# Side-chain variants of a minibinder against NudI

The site on nucleoside triphosphatase NudI from Actinomycetes posed a mixed chemical problem: a binder had to cover aromatic and aliphatic side chains while accommodating positive and negative charges beside them, many on loops.

Target sequence: MPTHNPSFTVNDDVEVPDPASDEVWTVGAVILNRDGQAFAQKRSPDRRLFPDTWDIVGGHVEAGETVLEALAREVEEETGWRLTHVRRFLGTTTWMGDDGVGLRHEADYLVEVDGDLDHPTLEWSKHSAYDWFNPDNLARLKENRSPGEFLIHDLIARAIEDRPDKS

Starting binder, a helical protein of 76 residues: SYPSEAELYDEFDEFMKRFQIQYGEEMSVSILETMKENNLTIEQKVEFLQRLFEKYAAGEEFDPLDFLLEYVAEVQ

Computed backbone of the complex, before any changes:
């Protein structure tokens, strides 16, 4: 029998949504290395959707998966790395879909992984590059994005910033 | 071997996520209802959103629903 004891740990205050069977959910992972830098992968220039732009790891929650199970699977599928720690819940995004179900949902997380971080096994048909981001190079996350369309930049910036007192 | 219809719907969902963040839920409902009422294909829905985000990137001010109606008139 497979165990239900995950191979990763989760901080106490991490929110984990419980998708209903008729809901469509995705997950996103902002992956940190030991230096506190965040991983992003660059969409291939021949992609229809946002070609040649930086993106985080993520994908659909499949039937029978929890949100965190999907998160761990997508991290491994897209990078070859094993999820070891879910550090922080970064939020839920909800939007309208057109398939008759209505709503789409995404849960994004700040995570840590194990593996050879110098050699991710990316889906090279869909991605052309990767890099590690910190406050000094964050602006590169805006490459080939339209002004005001900086979702990935803003998410990663929030994920890696010290917790300043903002209002 | 070839892009699937499922992949096109995934692209549309990602565009709609960005659209709703930018323009809000009420505009998203209006866009989706108008696309449905005019029987746009998934290819046309994705094309419209690509054009919309290009127009936004160029700094143009416009109403997304008005632009959709212009697109519908062009492709009908």
């Amino acid at each position: 029998m497979p165990t239900h004891n995950p191979s990763f740990t989760v901080n106490d205050d991490v929110e984990v949504p419980d998708p209903a069977s008729d809901e469509v959910w995705t997950v996103g992972a902002v992956i940190l290395n030991r230096d506190g830098q965040a991983f992003a992968q660059k969409r291939s220039p021949d992609r229809r959707l946002f070609p040649d732009t930086w993106d985080i790891v993520g994908g659909h929650v499949e039937a029978g998966e929890t949100v965190l199970e999907a998160l761990a699977r997508e991290v491994e599928e897209e990078t070859g790395w094993r999820l070891t720690h879910v550090r922080r819940f970064l939020g839920t995004t909800t939007w309208m879909g057109d398939d008759g179900v209505g709503l789409r949902h995404e849960a994004d997380y700040l995570v840590e992984v194990d593996g050879d971080l110098d050699h991710p096994t990316l889906e090279w048909s869909k991605h052309s590059a990767y890099d590690w981001f910190n406050p000094d190079n964050l602006a590169r996350l805006k490459e080939n994005r339209s002004p005001g369309e900086f979702l990935i930049h803003d998410l990663i910036a929030r994920a890696i910033e010290d917790r300043p007192d903002k209002s | 071997s070839y892009p699937s219809e499922a992949e096109l719907y995934d692209e549309f969902d990602e565009f709609m996520k960005r659209f709703q963040i930018q323009y809000g839920e009420e505009m998203s409902v209006s866009i989706l209802e108008t696309m449905k009422e005019n029987n746009l294909t998934i290819e046309q829905k994705v094309e419209f959103l690509q054009r919309l985000f290009e127009k936004y990137a160029a700094g143009e001010e416009f109403d997304p629903l008005d632009f959709l109606l212009e697109y519908v008139a062009e492709v009908q």

Each trial mutated the working design, the best binder up to that point. All structures, and all judgments of stronger, weaker or unchanged binding, were computed rather than measured.

## Trial 1: Tyrosine in place of Arg18, lysine in place of Ala57

The pair was predicted to be highly advantageous and entered the working design. On helix 1, Arg18 had rested against target Phe50 and Leu151, close to the like charge of target Arg145. Tyrosine kept that packing, added target Glu149 and presumably relieved the repulsion. Lys57, on helix 3, only grazed target Asn144 and Ser146. This trial could not apportion the credit.

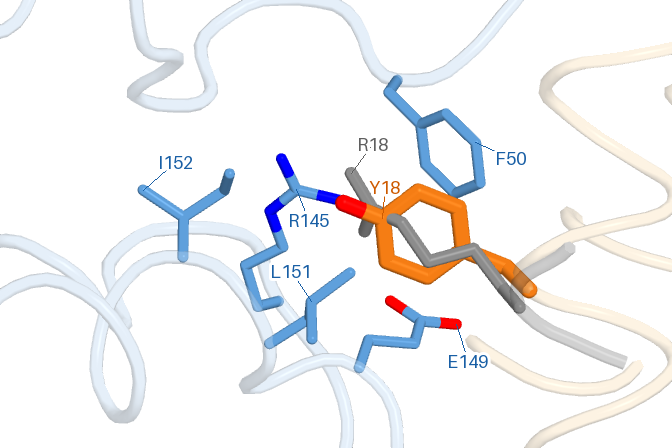
Tyrosine (orange) in place of Arg18 (gray), with target residues including Phe50, Arg145, Glu149 and Leu151 in blue. Here and below, any dashes link polar atoms that lie close in one sampled model; the text counts only contacts that most of the models share.

## Trial 2: Arginine in place of Tyr56

With arginine here, the design was more likely to bind, by the model, and the mutation was kept. This helix 3 residue retained tyrosine's hydrogen bond to the backbone of target Pro147, adding a backbone hydrogen bond to target Ser146 and a salt bridge to target Glu149. Pairing with that carboxylate plausibly contributed to the gain.

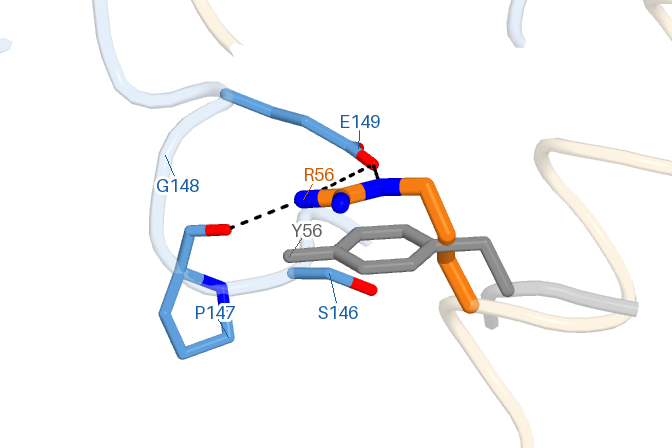
Arginine in place of Tyr56, with target Ser146, Pro147 and Glu149.

## Trial 3: Valine in place of Gln50

Valine was predicted to be tolerated, without benefit, so Gln50 stayed. Both side chains lay against target Arg48 from helix 3, suggesting that this contact did not require an amide.

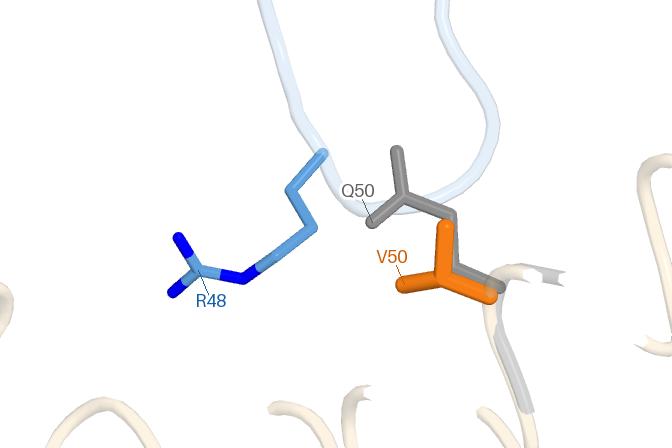
Valine in place of Gln50, with target Arg48.

## Trial 4: Arginine in place of Tyr18

Restoring arginine was predicted to be damaging, and tyrosine remained. In the working design, Tyr18 also packed against and hydrogen-bonded to target Arg145. Arginine lost these interactions and the contact with target Glu149, and again brought positive charges together. This reversal showed that Tyr18 helped in its own right.

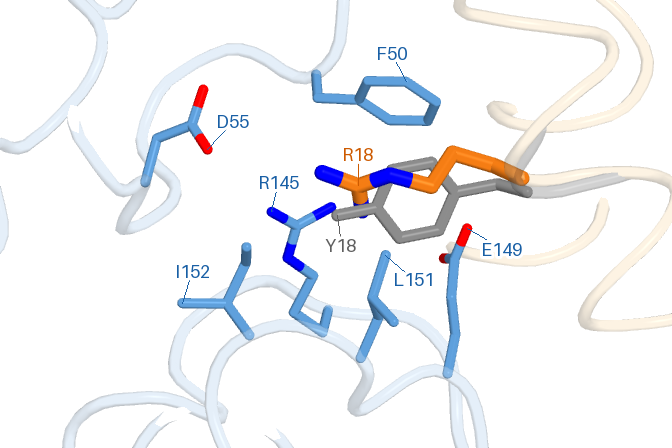
Arginine in place of Tyr18, with target Phe50, Arg145, Glu149 and Leu151.

## Trial 5: Isoleucine in place of Asp13

By the model, the isoleucine variant was less likely to bind, and it was set aside. This helix 1 position kept its backbone hydrogen bond to target Trp95 and gained packing against target Trp95 and Gly97, but lost its salt bridge to target Arg104. A bulky, branched hydrocarbon may have suited this partly polar spot poorly.

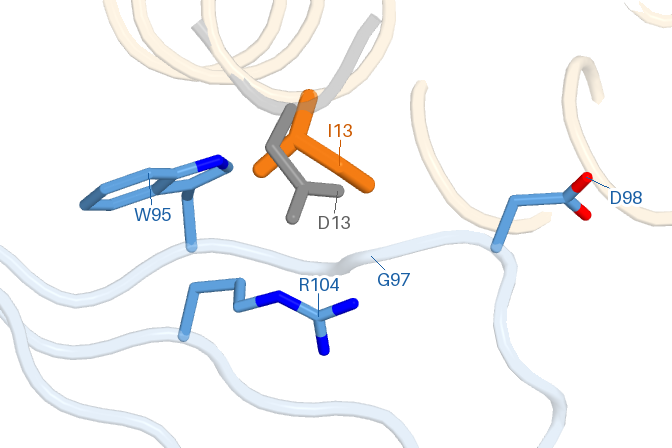
Isoleucine in place of Asp13, with target Trp95, Gly97 and Arg104.

## Trial 6: Alanine in place of Asp13

Alanine left predicted binding about the same and was not adopted. It too gave up the salt bridge to target Arg104, but binder Asp10 took over that pairing. This compensation, or alanine's smaller size, could explain why it fared better than isoleucine.

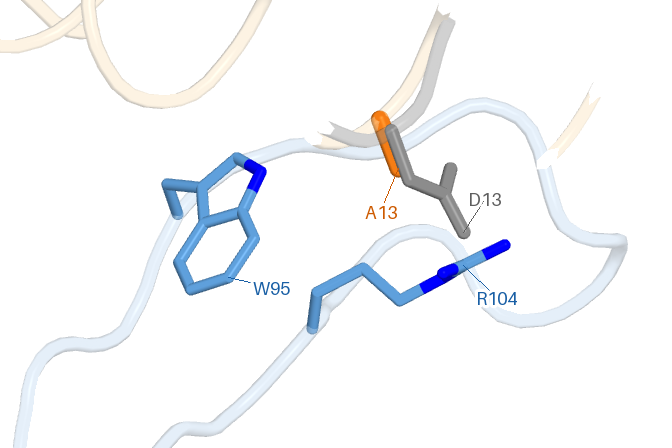
Alanine in place of Asp13, with target Trp95 and Arg104.

## Trial 7: Valine in place of Lys17

This mutation was predicted to be severely damaging and was rejected. From helix 1, lysine had stretched across target Thr93, Trp95 and Leu151 and formed a salt bridge with target Glu106. Valine kept only the Trp95 contact, apparently being too short for the others.

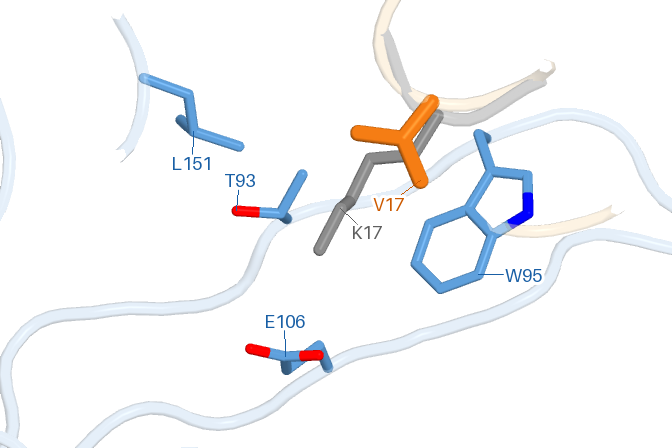
Valine in place of Lys17, with target Thr93, Trp95, Glu106 and Leu151.

## Trial 8: Tryptophan in place of Glu14

Tryptophan was tolerated in the prediction but did not displace the working design. Glu14, on helix 1, had paired with target Arg43 while sitting near the like charge of target Asp55. Tryptophan instead leaned on target Arg43 and Phe50, and binder Glu11 exchanged its salt bridge with target Arg48 for bridges with target Arg43 and Arg47. Gains and losses may have cancelled.

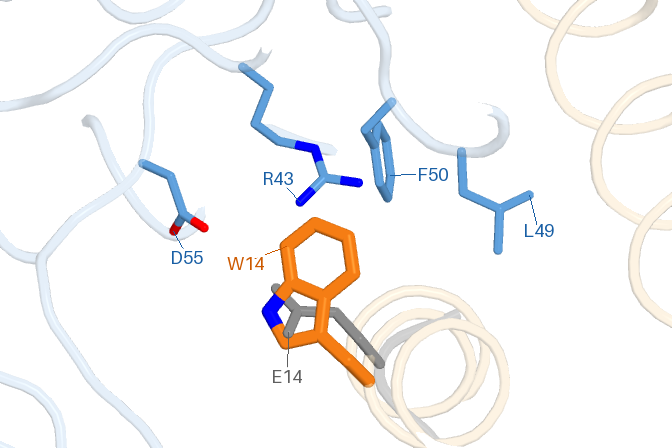
Tryptophan in place of Glu14, with target Arg43, Leu49, Phe50 and Asp55.

## Trial 9: Phenylalanine in place of Tyr18

The phenylalanine variant was about as likely to bind, by the model, so tyrosine stayed. The ring preserved packing against target Phe50, Arg145, Glu149 and Leu151 without the hydrogen bond to Arg145. Tyrosine's ring therefore seemed more important than its hydroxyl.

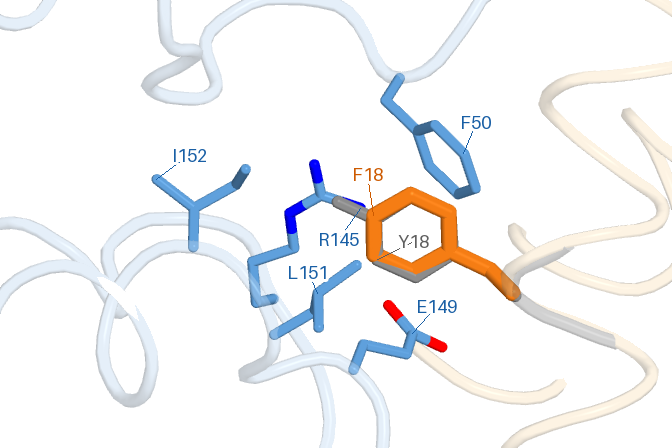
Phenylalanine in place of Tyr18, with target Phe50, Arg145, Glu149 and Leu151.

## Trial 10: Serine in place of Glu25

Serine was predicted to be neutral and was not carried forward. Glu25, on helix 2, had merely brushed target Met96, and serine made no consistent target contact. There was apparently little to lose, although binder Val29 also came away from Met96.

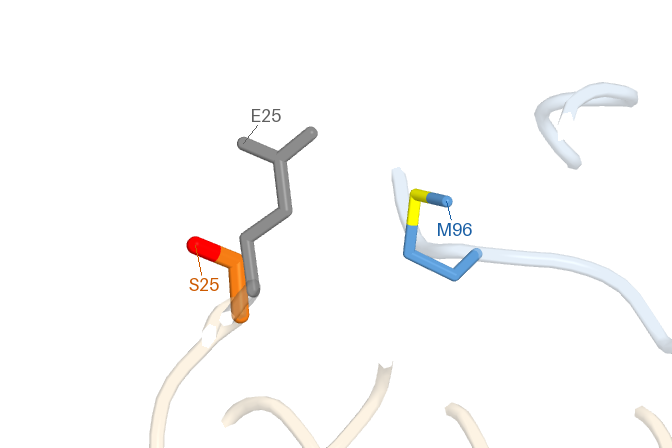
Serine in place of Glu25, with target Met96.

## Trial 11: Glycine in place of Lys17, glutamate in place of Lys57

Together these mutations made binding far less likely, by the model, and both were discarded. Glycine lost lysine's packing and its bridge to target Glu106, retaining only a faint contact with target Trp95. Glu57 lost packing against target Asn144 and a backbone hydrogen bond to target Ser146. Trial 7 suggested that shortening residue 17 could suffice, but neither mutation was tested alone.

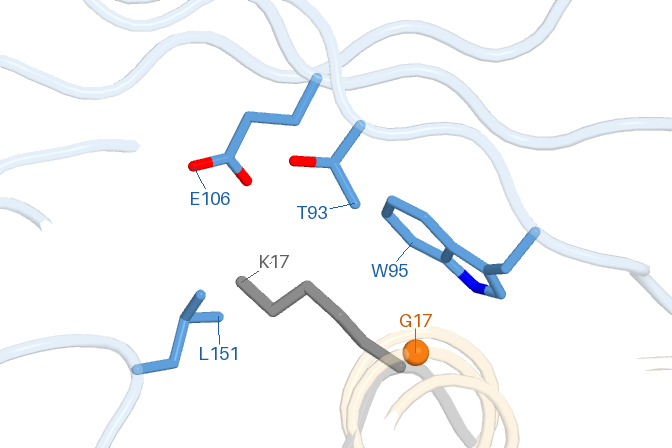
Glycine in place of Lys17, with target Thr93, Trp95, Glu106 and Leu151.

## Trial 12: Threonine in place of Leu32

The model predicted that threonine would be tolerated, and the working design stood. Leucine, on helix 2, had covered target Met96, Gly97 and Asp98, whereas threonine only skimmed that loop. Close packing here appeared dispensable.

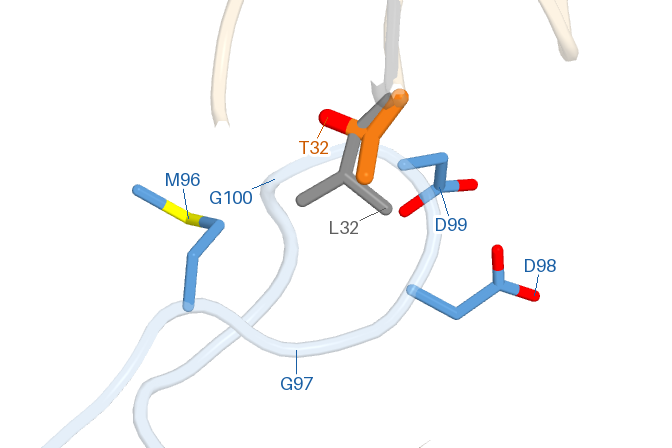
Threonine in place of Leu32, with target Met96, Gly97 and Asp98.

## Trial 13: Methionine in place of Lys17

Methionine was predicted to be tolerated, though lysine was retained. It preserved the contacts with target Thr93, Trp95 and Leu151 without a salt bridge to target Glu106. Binder Glu7 also gained a bridge to target Arg48. Length and nonpolar surface thus seemed to matter more than charge at position 17.

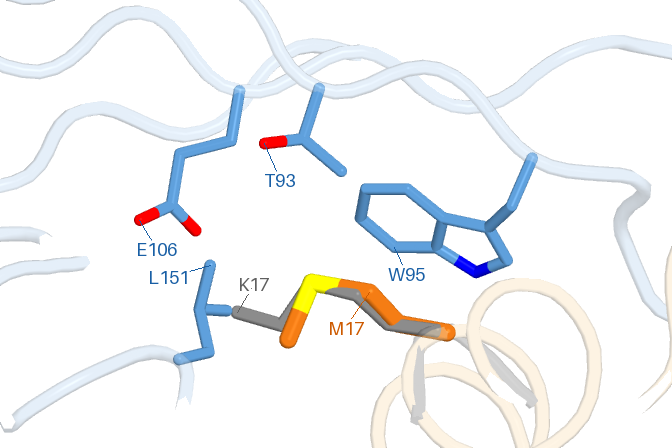
Methionine in place of Lys17, with target Thr93, Trp95, Glu106 and Leu151.

## Trial 14: Asparagine in place of Lys17

Asparagine was strongly damaging in the prediction and was dropped. Like valine, it touched target Trp95 but lost target Thr93, Leu151 and Glu106. The similar results for short polar and short nonpolar side chains supported a need for reach.

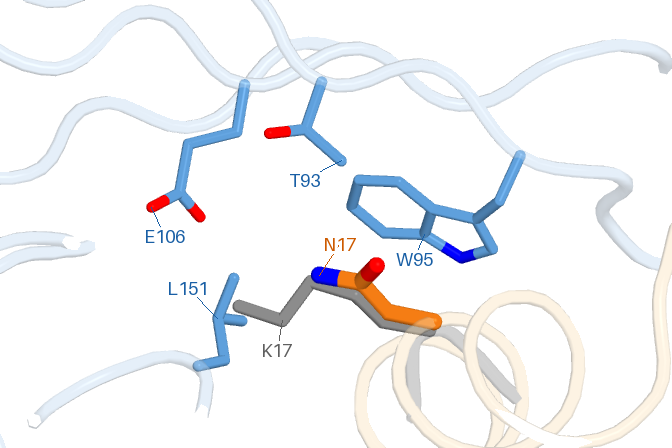
Asparagine in place of Lys17, with target Thr93, Trp95, Glu106 and Leu151.

## Trial 15: Methionine in place of Val46

The modelled likelihood of binding hardly changed with methionine, so valine stayed. From helix 3, valine had scarcely reached target Arg48, while methionine settled against target Arg48 and Leu49. Binder Glu43 replaced binder Glu11 as the salt-bridge partner of Arg48. Polar contacts lost by binder Glu14 and Arg56 may have offset the added packing.

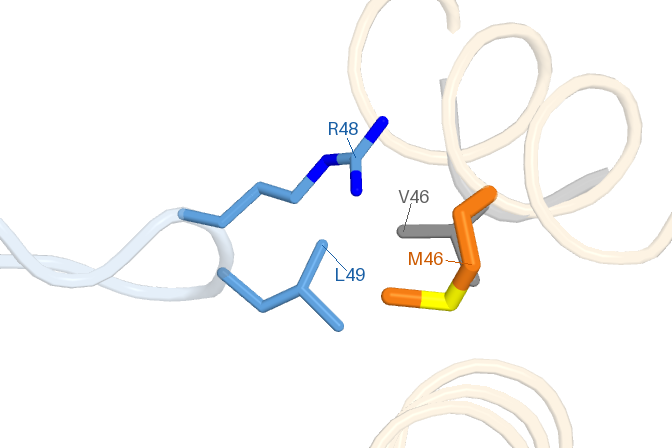
Methionine in place of Val46, with target Arg48 and Leu49.

## Trial 16: Aspartate in place of Glu11, leucine in place of Phe15

This helix 1 pair was predicted to be tolerated but was not kept. Aspartate maintained the salt bridge to target Arg48, and leucine still met target Leu49 and Phe50. The smaller side chains seemed to supply much the same chemistry.

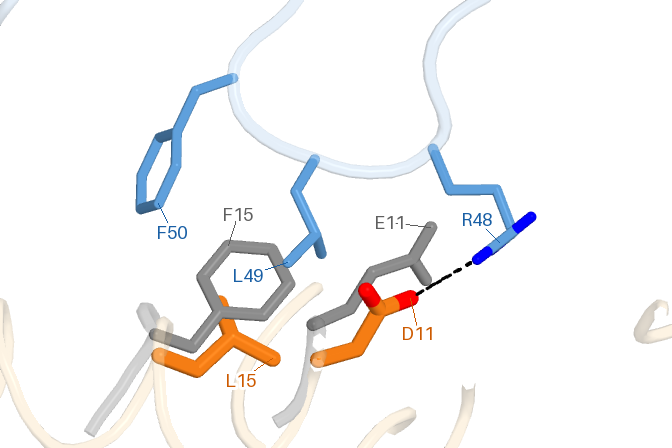
Leucine in place of Phe15 and aspartate in place of Glu11, with target Arg48, Leu49 and Phe50.

## Trial 17: Glycine in place of Phe15

Glycine was predicted to be advantageous and joined the working design. It surrendered most of phenylalanine's contact with target Leu49 and Phe50. Binder Glu11 switched from target Arg48 to target Arg43 and Arg47, while binder Glu14 left target Arg43 and Leu49 for target Phe50. Removing the ring may have let these neighbours settle differently. However, the same Glu11 switch brought no gain in trial 8, and glycine usually destabilizes helices, so the contacts did not fully explain the result.

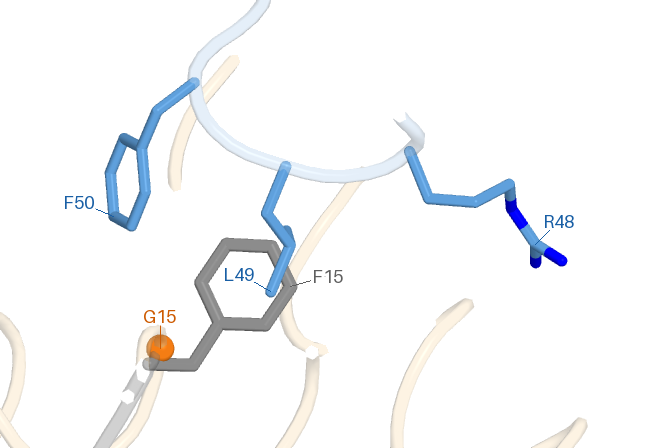
Glycine in place of Phe15, with target Arg48, Leu49 and Phe50.

## The final design

The best variant came from trial 17 and differed from the start by carrying Gly15, Tyr18, Arg56 and Lys57. By the model, it was far more likely to bind than the start, and its interface was predicted with confidence.

Final sequence: SYPSEAELYDEFDEGMKYFQIQYGEEMSVSILETMKENNLTIEQKVEFLQRLFEKRKAGEEFDPLDFLLEYVAEVQ

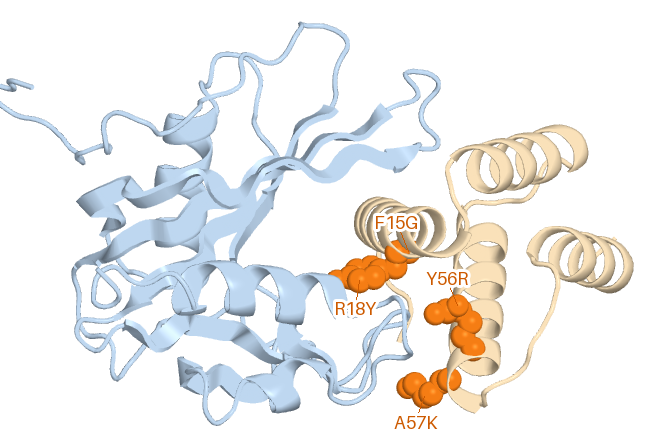
The final complex, with the target pale blue, the binder pale orange and side chains that differ from the start as orange spheres.

## What the predictions favored

Binder positions 17 and 18 on helix 1 appeared to carry the interface. At 17, the predictions favored a long, flexible side chain, lysine or methionine, spanning target Thr93, Trp95 and Leu151. At 18, they favored an aromatic ring, tyrosine or phenylalanine, against target Phe50, Arg145, Glu149 and Leu151. On helix 3, they preferred arginine at 56, paired with target Glu149. Glycine outperformed phenylalanine at 15 for uncertain reasons, and the contribution of Lys57 was never isolated.

Binder positions 11, 14, 25, 32, 46 and 50 accepted the substitutions tried without clear gain. The choices to avoid, by these predictions, were short side chains at 17, arginine at 18 beside target Arg145, and isoleucine at 13, where aspartate or alanine served.